The target is YdfZ, a small bacterial protein described as a selenium delivery protein. The site is a patch of loops, short strands and a helix, and the binder is an antibody Fv with a heavy and a light chain.

Target sequence: MKIYDRNRNALTPGQRVMIAATGAVDFLKEAHTDNLTPYQAEHEKCVLLANSREQYAPIELIRLG

Starting binder: VH: QVQLVQSGAEVKKPGASVKVSCKASGYTFTSHSIHWVRQAPGQGLEWIGYIQPKSGYTYYNQKFKNRVTMTRDTSTSTAYMELSRLRSEDTAVYYCARVKFDDSGYTSAFDIWGQGTTLTVSS VL: DIQMTQSPSSLSASVGDRVTITCKASQSLSYEGYNDLNWYQQKPGKAPKLLIYAASTLQSGVPSRFSGSGSGTDFTLTISPVQAEDFATYYCQQLLDFRGTFGAGTKLELK

On the target, the site runs from His32 through a loop (Thr33 to Thr37) and a helix (Pro38 to Glu42) to Leu48, with Glu54 and Gln55 alongside. Numbering is sequential along each chain and follows no antibody scheme. Every structure and effect reported here is a computer prediction, not a measurement. Each trial makes one or more swaps in the parent, the best design so far, and is compared with it.

Q: Does heavy Y50F hurt binding?

A: Yes, it is predicted to hurt. Heavy Tyr50, in CDR-H2, rests against target Glu44. Phenylalanine keeps the ring but drops the hydroxyl, and the model cannot place it reliably. A polar tip may suit the neighbouring carboxylate better than a bare ring. The parent stays.

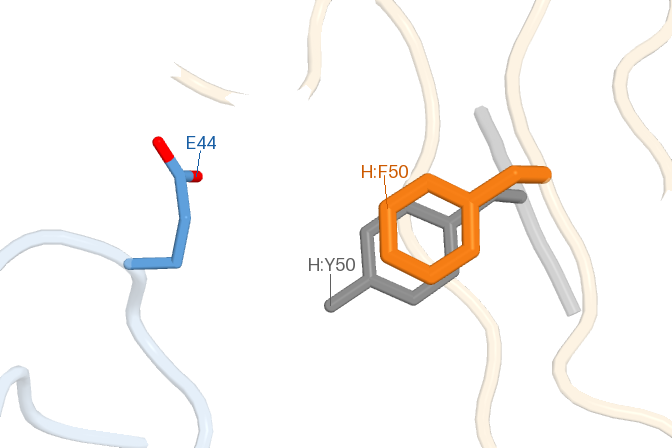
Heavy Y50F is shown beside target Glu44, with the old side chain gray, the new one orange and the target blue. Each close-up shows one of several predicted models, with close polar atoms joined by dashes; the discussion ignores those that don't recur across predictions.

Q: Is binding to the target diminished in the heavy S33E variant?

A: Yes, greatly diminished in the prediction. Heavy Ser33, in CDR-H1, only grazes target Asp34 and Asn35. The glutamate's position is uncertain, but a longer, negative side chain could crowd this loop and repel the aspartate. The swap is dropped.

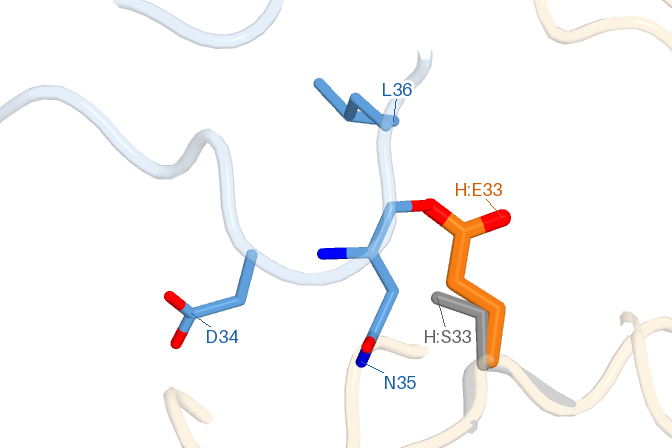
Heavy S33E is laid onto the parent's pose near target Asp34, Asn35 and Leu36.

Q: Would heavy Y57L make a stronger or a weaker candidate?

A: Neither; its predicted binding is about equivalent. Heavy Tyr57, in CDR-H2, lies against target His32, Cys46, Leu48 and Gln55, and hydrogen bonds to Gln55 and the Lys45 backbone. Leucine gives up those bonds but keeps the packing, which suggests that nonpolar bulk matters most here. Nearby, heavy Gln52 loses some contacts while heavy Lys54 gains a salt bridge to target Asp34, so compensation is also possible. The parent keeps tyrosine.

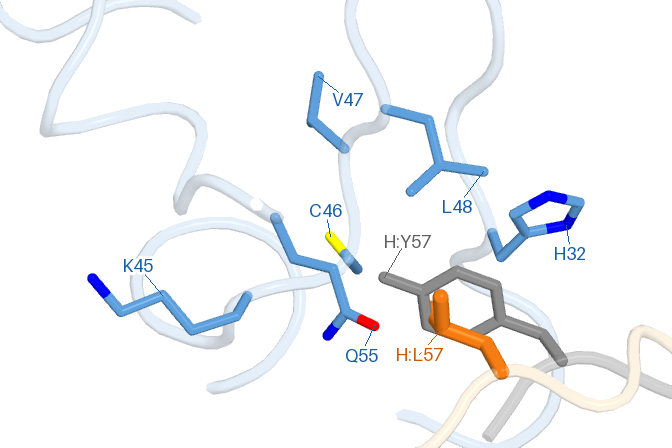
Heavy Y57L is shown among target His32, Lys45, Cys46, Leu48 and Gln55.

Q: Is heavy Y106F an upgrade?

A: No, the model rates it more of a sidegrade. Either ring at this CDR-H3 position sits against target Pro38, so the hydroxyl appears dispensable. Light Tyr31 loses its hydrogen bond to target Glu42 at no evident cost. The parent is unchanged.

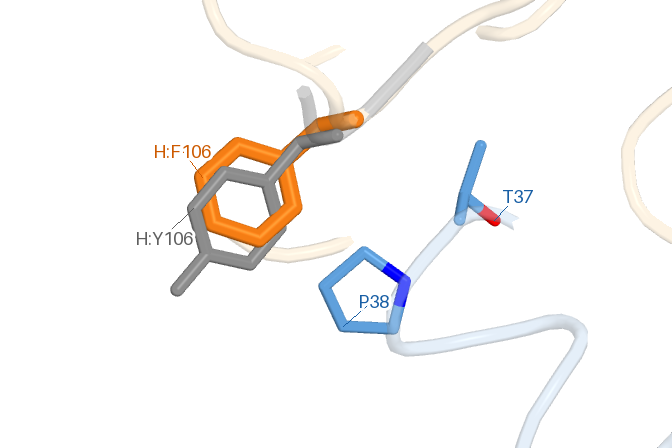
Heavy Y106F is shown with target Thr37 and Pro38.

Q: With heavy S33T, does the binder become less sticky toward the target?

A: No, it is predicted to become stickier. Threonine adds a methyl group and, like serine, just brushes target Asp34 and Asn35. Elsewhere, the light Phe98 backbone gains a hydrogen bond to target Glu44, while heavy Tyr50 leaves that glutamate and heavy Ser108 loses its bond to target Gln40. These contacts do not clearly explain the gain. Heavy S33T is carried forward.

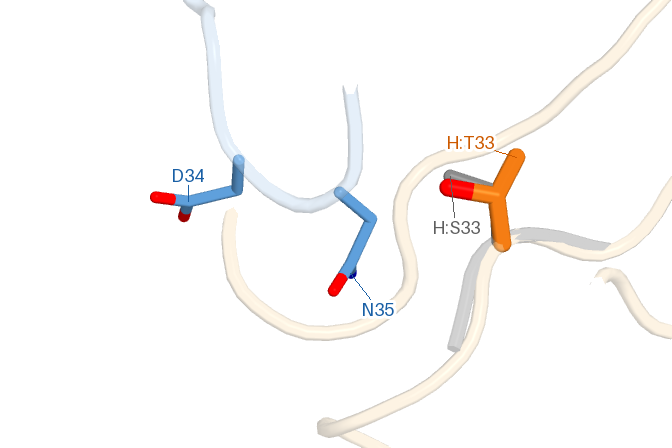
Heavy S33T is shown with target Asp34 and Asn35.

Q: Does heavy Y57K hurt binding?

A: Yes, it is predicted to hurt badly. Where tyrosine covers target His32, Cys46, Leu48 and Gln55, lysine merely skims Glu44, Lys45 and Gln55. Heavy Gln52 also lets go of target His32, and heavy Tyr59 of target Gln55. Since leucine is tolerated, the likely problem is a flexible, charged side chain on a patch that favors nonpolar packing. The parent stays.

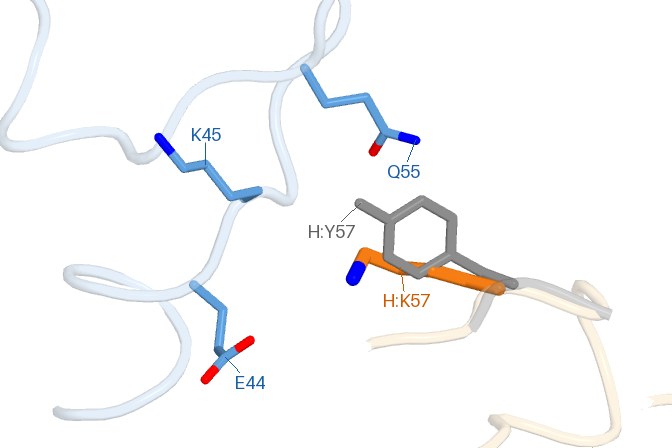
Heavy Y57K is shown with target Glu44, Lys45 and Gln55, with the parent laid onto the new pose.

Q: Is binding diminished in the light L96F variant?

A: Yes, modelled binding falls sharply. Light Leu96, in CDR-L3, leans on target Tyr39 in the helix, and its backbone hydrogen bonds to target Gln40. Phenylalanine has no dependable placement. Both side chains are hydrophobic, so the larger, rigid ring may simply be a poor fit. Leucine is retained.

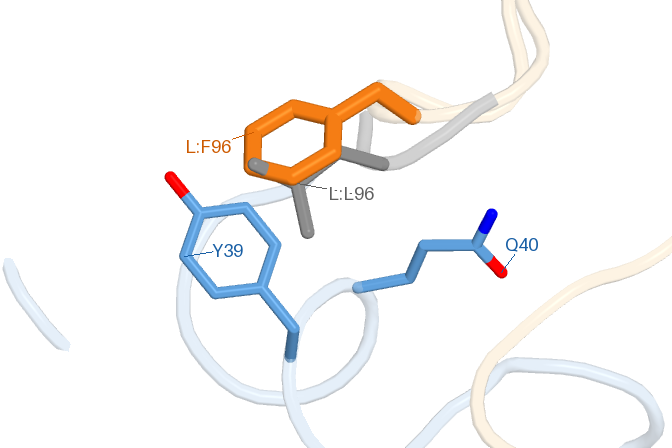
Light L96F is shown with target Tyr39 and Gln40.

Q: Would heavy Y59F + light L96R make a stronger or a weaker candidate?

A: Much weaker, the prediction suggests. At heavy position 59, in CDR-H2, phenylalanine keeps tyrosine's packing against target Lys45 and Gln55. Light Arg96 still meets target Tyr39 and adds a hydrogen bond to it, but the backbone bond to target Gln40 disappears, as does heavy Gln52's packing against target Asp34. Either the missing hydroxyl or the long, charged arginine could be responsible. Neither swap is kept.

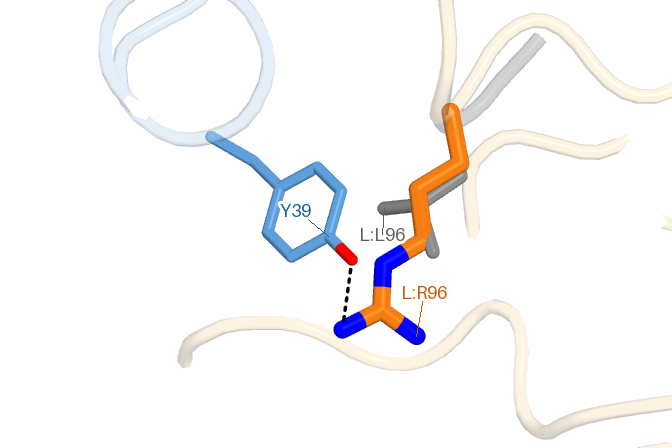
Light L96R is shown with target Tyr39.

Q: Is heavy Y59D an upgrade?

A: No, it is a large predicted downgrade. Heavy Tyr59 offers a broad ring to target Lys45 and Gln55, and the model finds no trustworthy position for aspartate. An acid might look attractive beside a lysine, but this short side chain probably cannot replace the ring's surface. The parent stays.

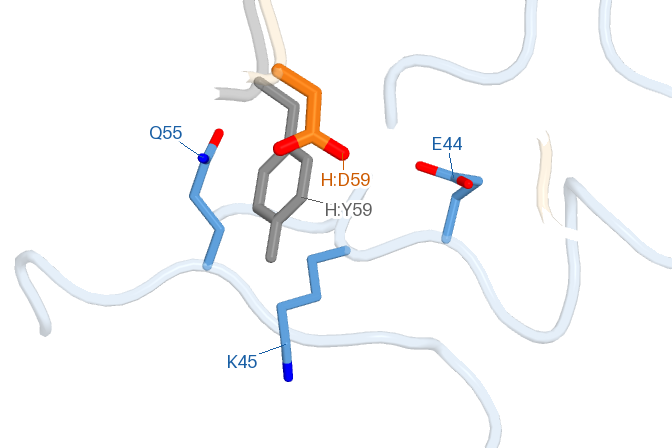
Heavy Y59D is shown with target Glu44, Lys45 and Gln55.

Q: With heavy F101I, does the binder become less sticky?

A: No, it comes out stickier in the model. Isoleucine at this CDR-H3 position touches target Asn35, Leu36 and Thr37, just as phenylalanine does. Hydrogen bonds appear from the heavy Thr33 backbone to target Asn35 and from heavy Ser108 to target Gln40, although heavy Gln52 stops packing against target Asp34. The smaller side chain may let neighbouring residues settle closer. Heavy F101I joins S33T in the parent.

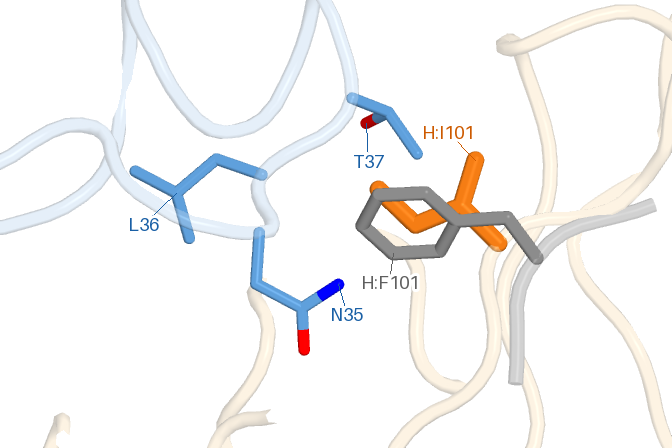
Heavy F101I is shown with target Asn35, Leu36 and Thr37.

Q: Does heavy Y59K + light L96F hurt binding?

A: Yes, predicted binding suffers heavily. Heavy Lys59 trades tyrosine's packing against target Lys45 and Gln55 for a glancing contact with Glu44. Heavy Tyr57 comes off target Cys46 and Leu48, and heavy Thr58 loses its backbone bond to target Gln55. Light Phe96 still touches target Tyr39, but that swap fares badly alone in an earlier parent, so lysine cannot be singled out. Both are dropped.

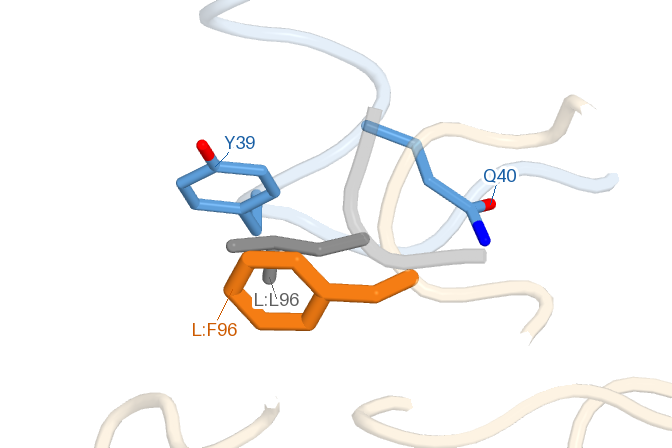
Light L96F is shown beside target Tyr39 and Gln40.

Q: Is binding diminished in the heavy T107D + light L96F variant?

A: Yes, it is computed to be far lower. In the parent, heavy Thr107 in CDR-H3 hardly reaches target Thr37, and light Leu96 rests on target Tyr39. Neither replacement can be located with confidence. Light L96F might account for the whole loss, so the aspartate's effect remains unknown. The parent stays.

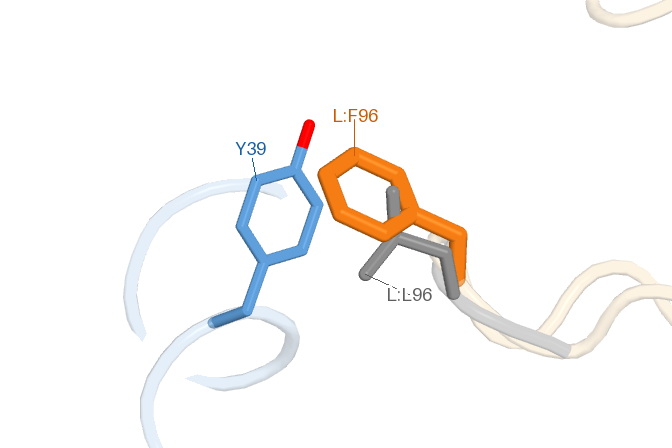
Light L96F is shown near target Tyr39, with the variant laid onto the parent's pose.

Q: Would heavy Y57K make a stronger or a weaker candidate now that the parent has heavy Ile101?

A: Far weaker, by the prediction. This time lysine keeps the hydrogen bond to the target Lys45 backbone and lies against Gln55, but it lacks tyrosine's packing with target His32, Cys46 and Leu48 and its bond to Gln55. A polar link apparently cannot stand in for covering that patch. Tyrosine is retained.

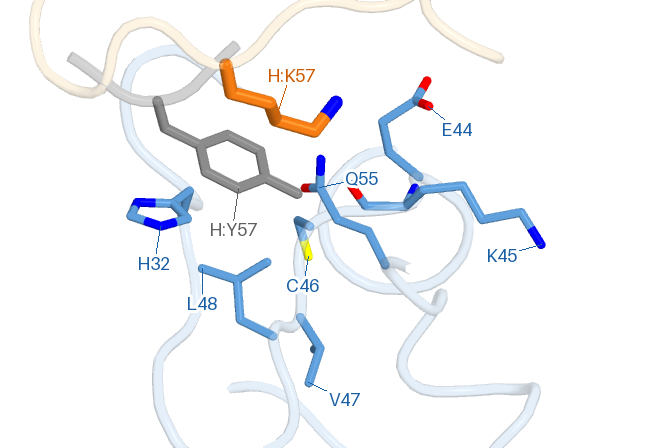
Heavy Y57K is shown among target His32, Lys45, Cys46, Leu48 and Gln55.

Q: Is heavy Q52L + light L95D an upgrade?

A: No, the model makes it a steep downgrade. Heavy Gln52, in CDR-H2, hydrogen bonds to the target backbone at His32 and Asp34, which a leucine side chain cannot do. Light Leu95, in CDR-L3, bonds to target Gln40 through its backbone, and aspartate might unsettle that loop. Both new residues are placed uncertainly, and their effects cannot be separated. Neither is kept.

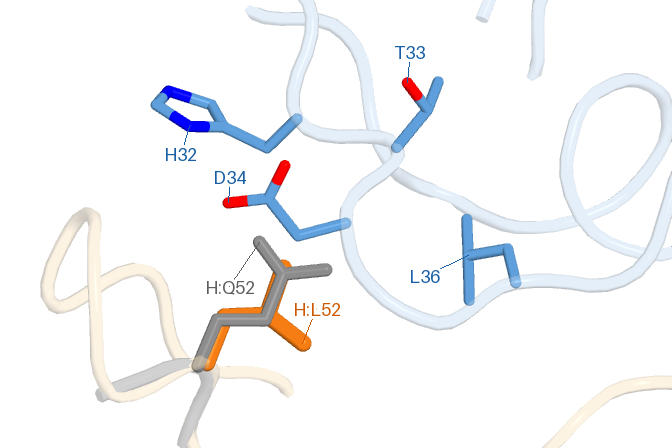
Heavy Q52L is laid onto the parent's pose near target His32, Thr33, Asp34 and Leu36.

Q: With heavy T33N + heavy I101L, does the binder become less sticky?

A: No, it is expected to be stickier. Heavy Asn33 keeps threonine's packing and backbone bond with target Asn35, and its amide adds a hydrogen bond to the target Asp34 backbone, which heavy Gln52 no longer bonds. Heavy Leu101 stays against target Asn35 but gives up Leu36 and Thr37. Among other shifts, light Tyr31 bonds to target Glu42, light Asp97 meets target Glu44, and heavy Ser108 loses its bond to target Gln40. Neither swap is tested alone, so the credit belongs to the pair. Both are carried forward.

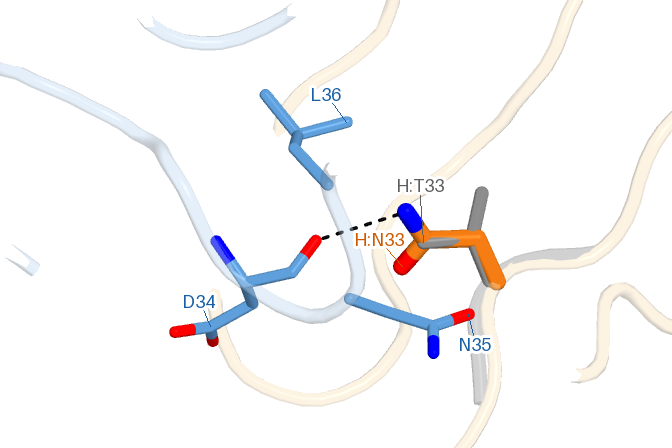
Heavy T33N is shown with target Asp34, Asn35 and Leu36.

Q: Does heavy Y57Q hurt binding?

A: Yes, the predicted harm is large. Glutamine holds on to target His32 but loses tyrosine's contacts with target Lys45, Cys46, Leu48 and Gln55. Because glutamine is neutral, charge alone cannot explain the losses at this position; poor nonpolar coverage would fit both it and lysine. The parent stays.

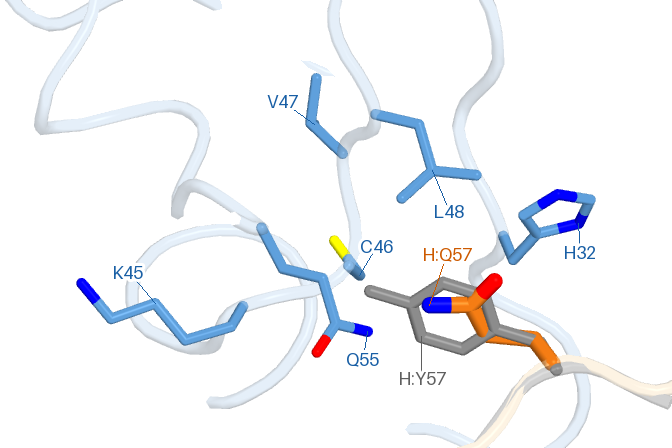
Heavy Y57Q is shown among target His32, Lys45, Cys46, Leu48 and Gln55.

The best design overall differs from the start by heavy S33N + heavy F101L. It is predicted to bind far better than the start, and its interface is modelled with confidence.

Its sequence: VH: QVQLVQSGAEVKKPGASVKVSCKASGYTFTSHNIHWVRQAPGQGLEWIGYIQPKSGYTYYNQKFKNRVTMTRDTSTSTAYMELSRLRSEDTAVYYCARVKLDDSGYTSAFDIWGQGTTLTVSS VL: DIQMTQSPSSLSASVGDRVTITCKASQSLSYEGYNDLNWYQQKPGKAPKLLIYAASTLQSGVPSRFSGSGSGTDFTLTISPVQAEDFATYYCQQLLDFRGTFGAGTKLELK

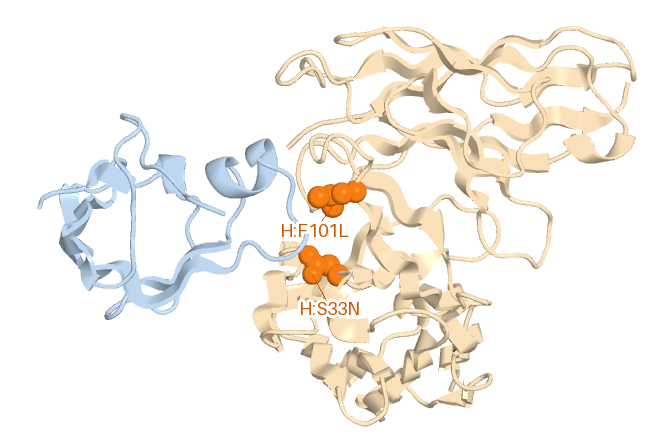
The whole final complex is shown with the target pale blue, the binder pale orange and the side chains that differ from the start as orange spheres.

Against the target's Asp34 and Asn35 loop, the predictions favor a compact, neutral, polar residue at heavy 33 and an aliphatic one at heavy 101, with asparagine and leucine the best pairing tried. Over target His32, Cys46, Leu48 and Gln55, they favor nonpolar bulk at heavy 57, either tyrosine or leucine, with heavy Tyr59 beside it and heavy Gln52 bonding to the target backbone. At the helix, they favor light Leu96 against target Tyr39 and accept tyrosine or phenylalanine at heavy 106 against target Pro38. Light Tyr31, light Phe98 and a salt bridge from light Arg99 to target Glu44 also contribute to the modelled interface, though no trial tests them.

The predictions argue against glutamate at heavy 33, lysine or glutamine at heavy 57, aspartate at heavy 59, phenylalanine at light 96, and removing the hydroxyl of heavy Tyr50.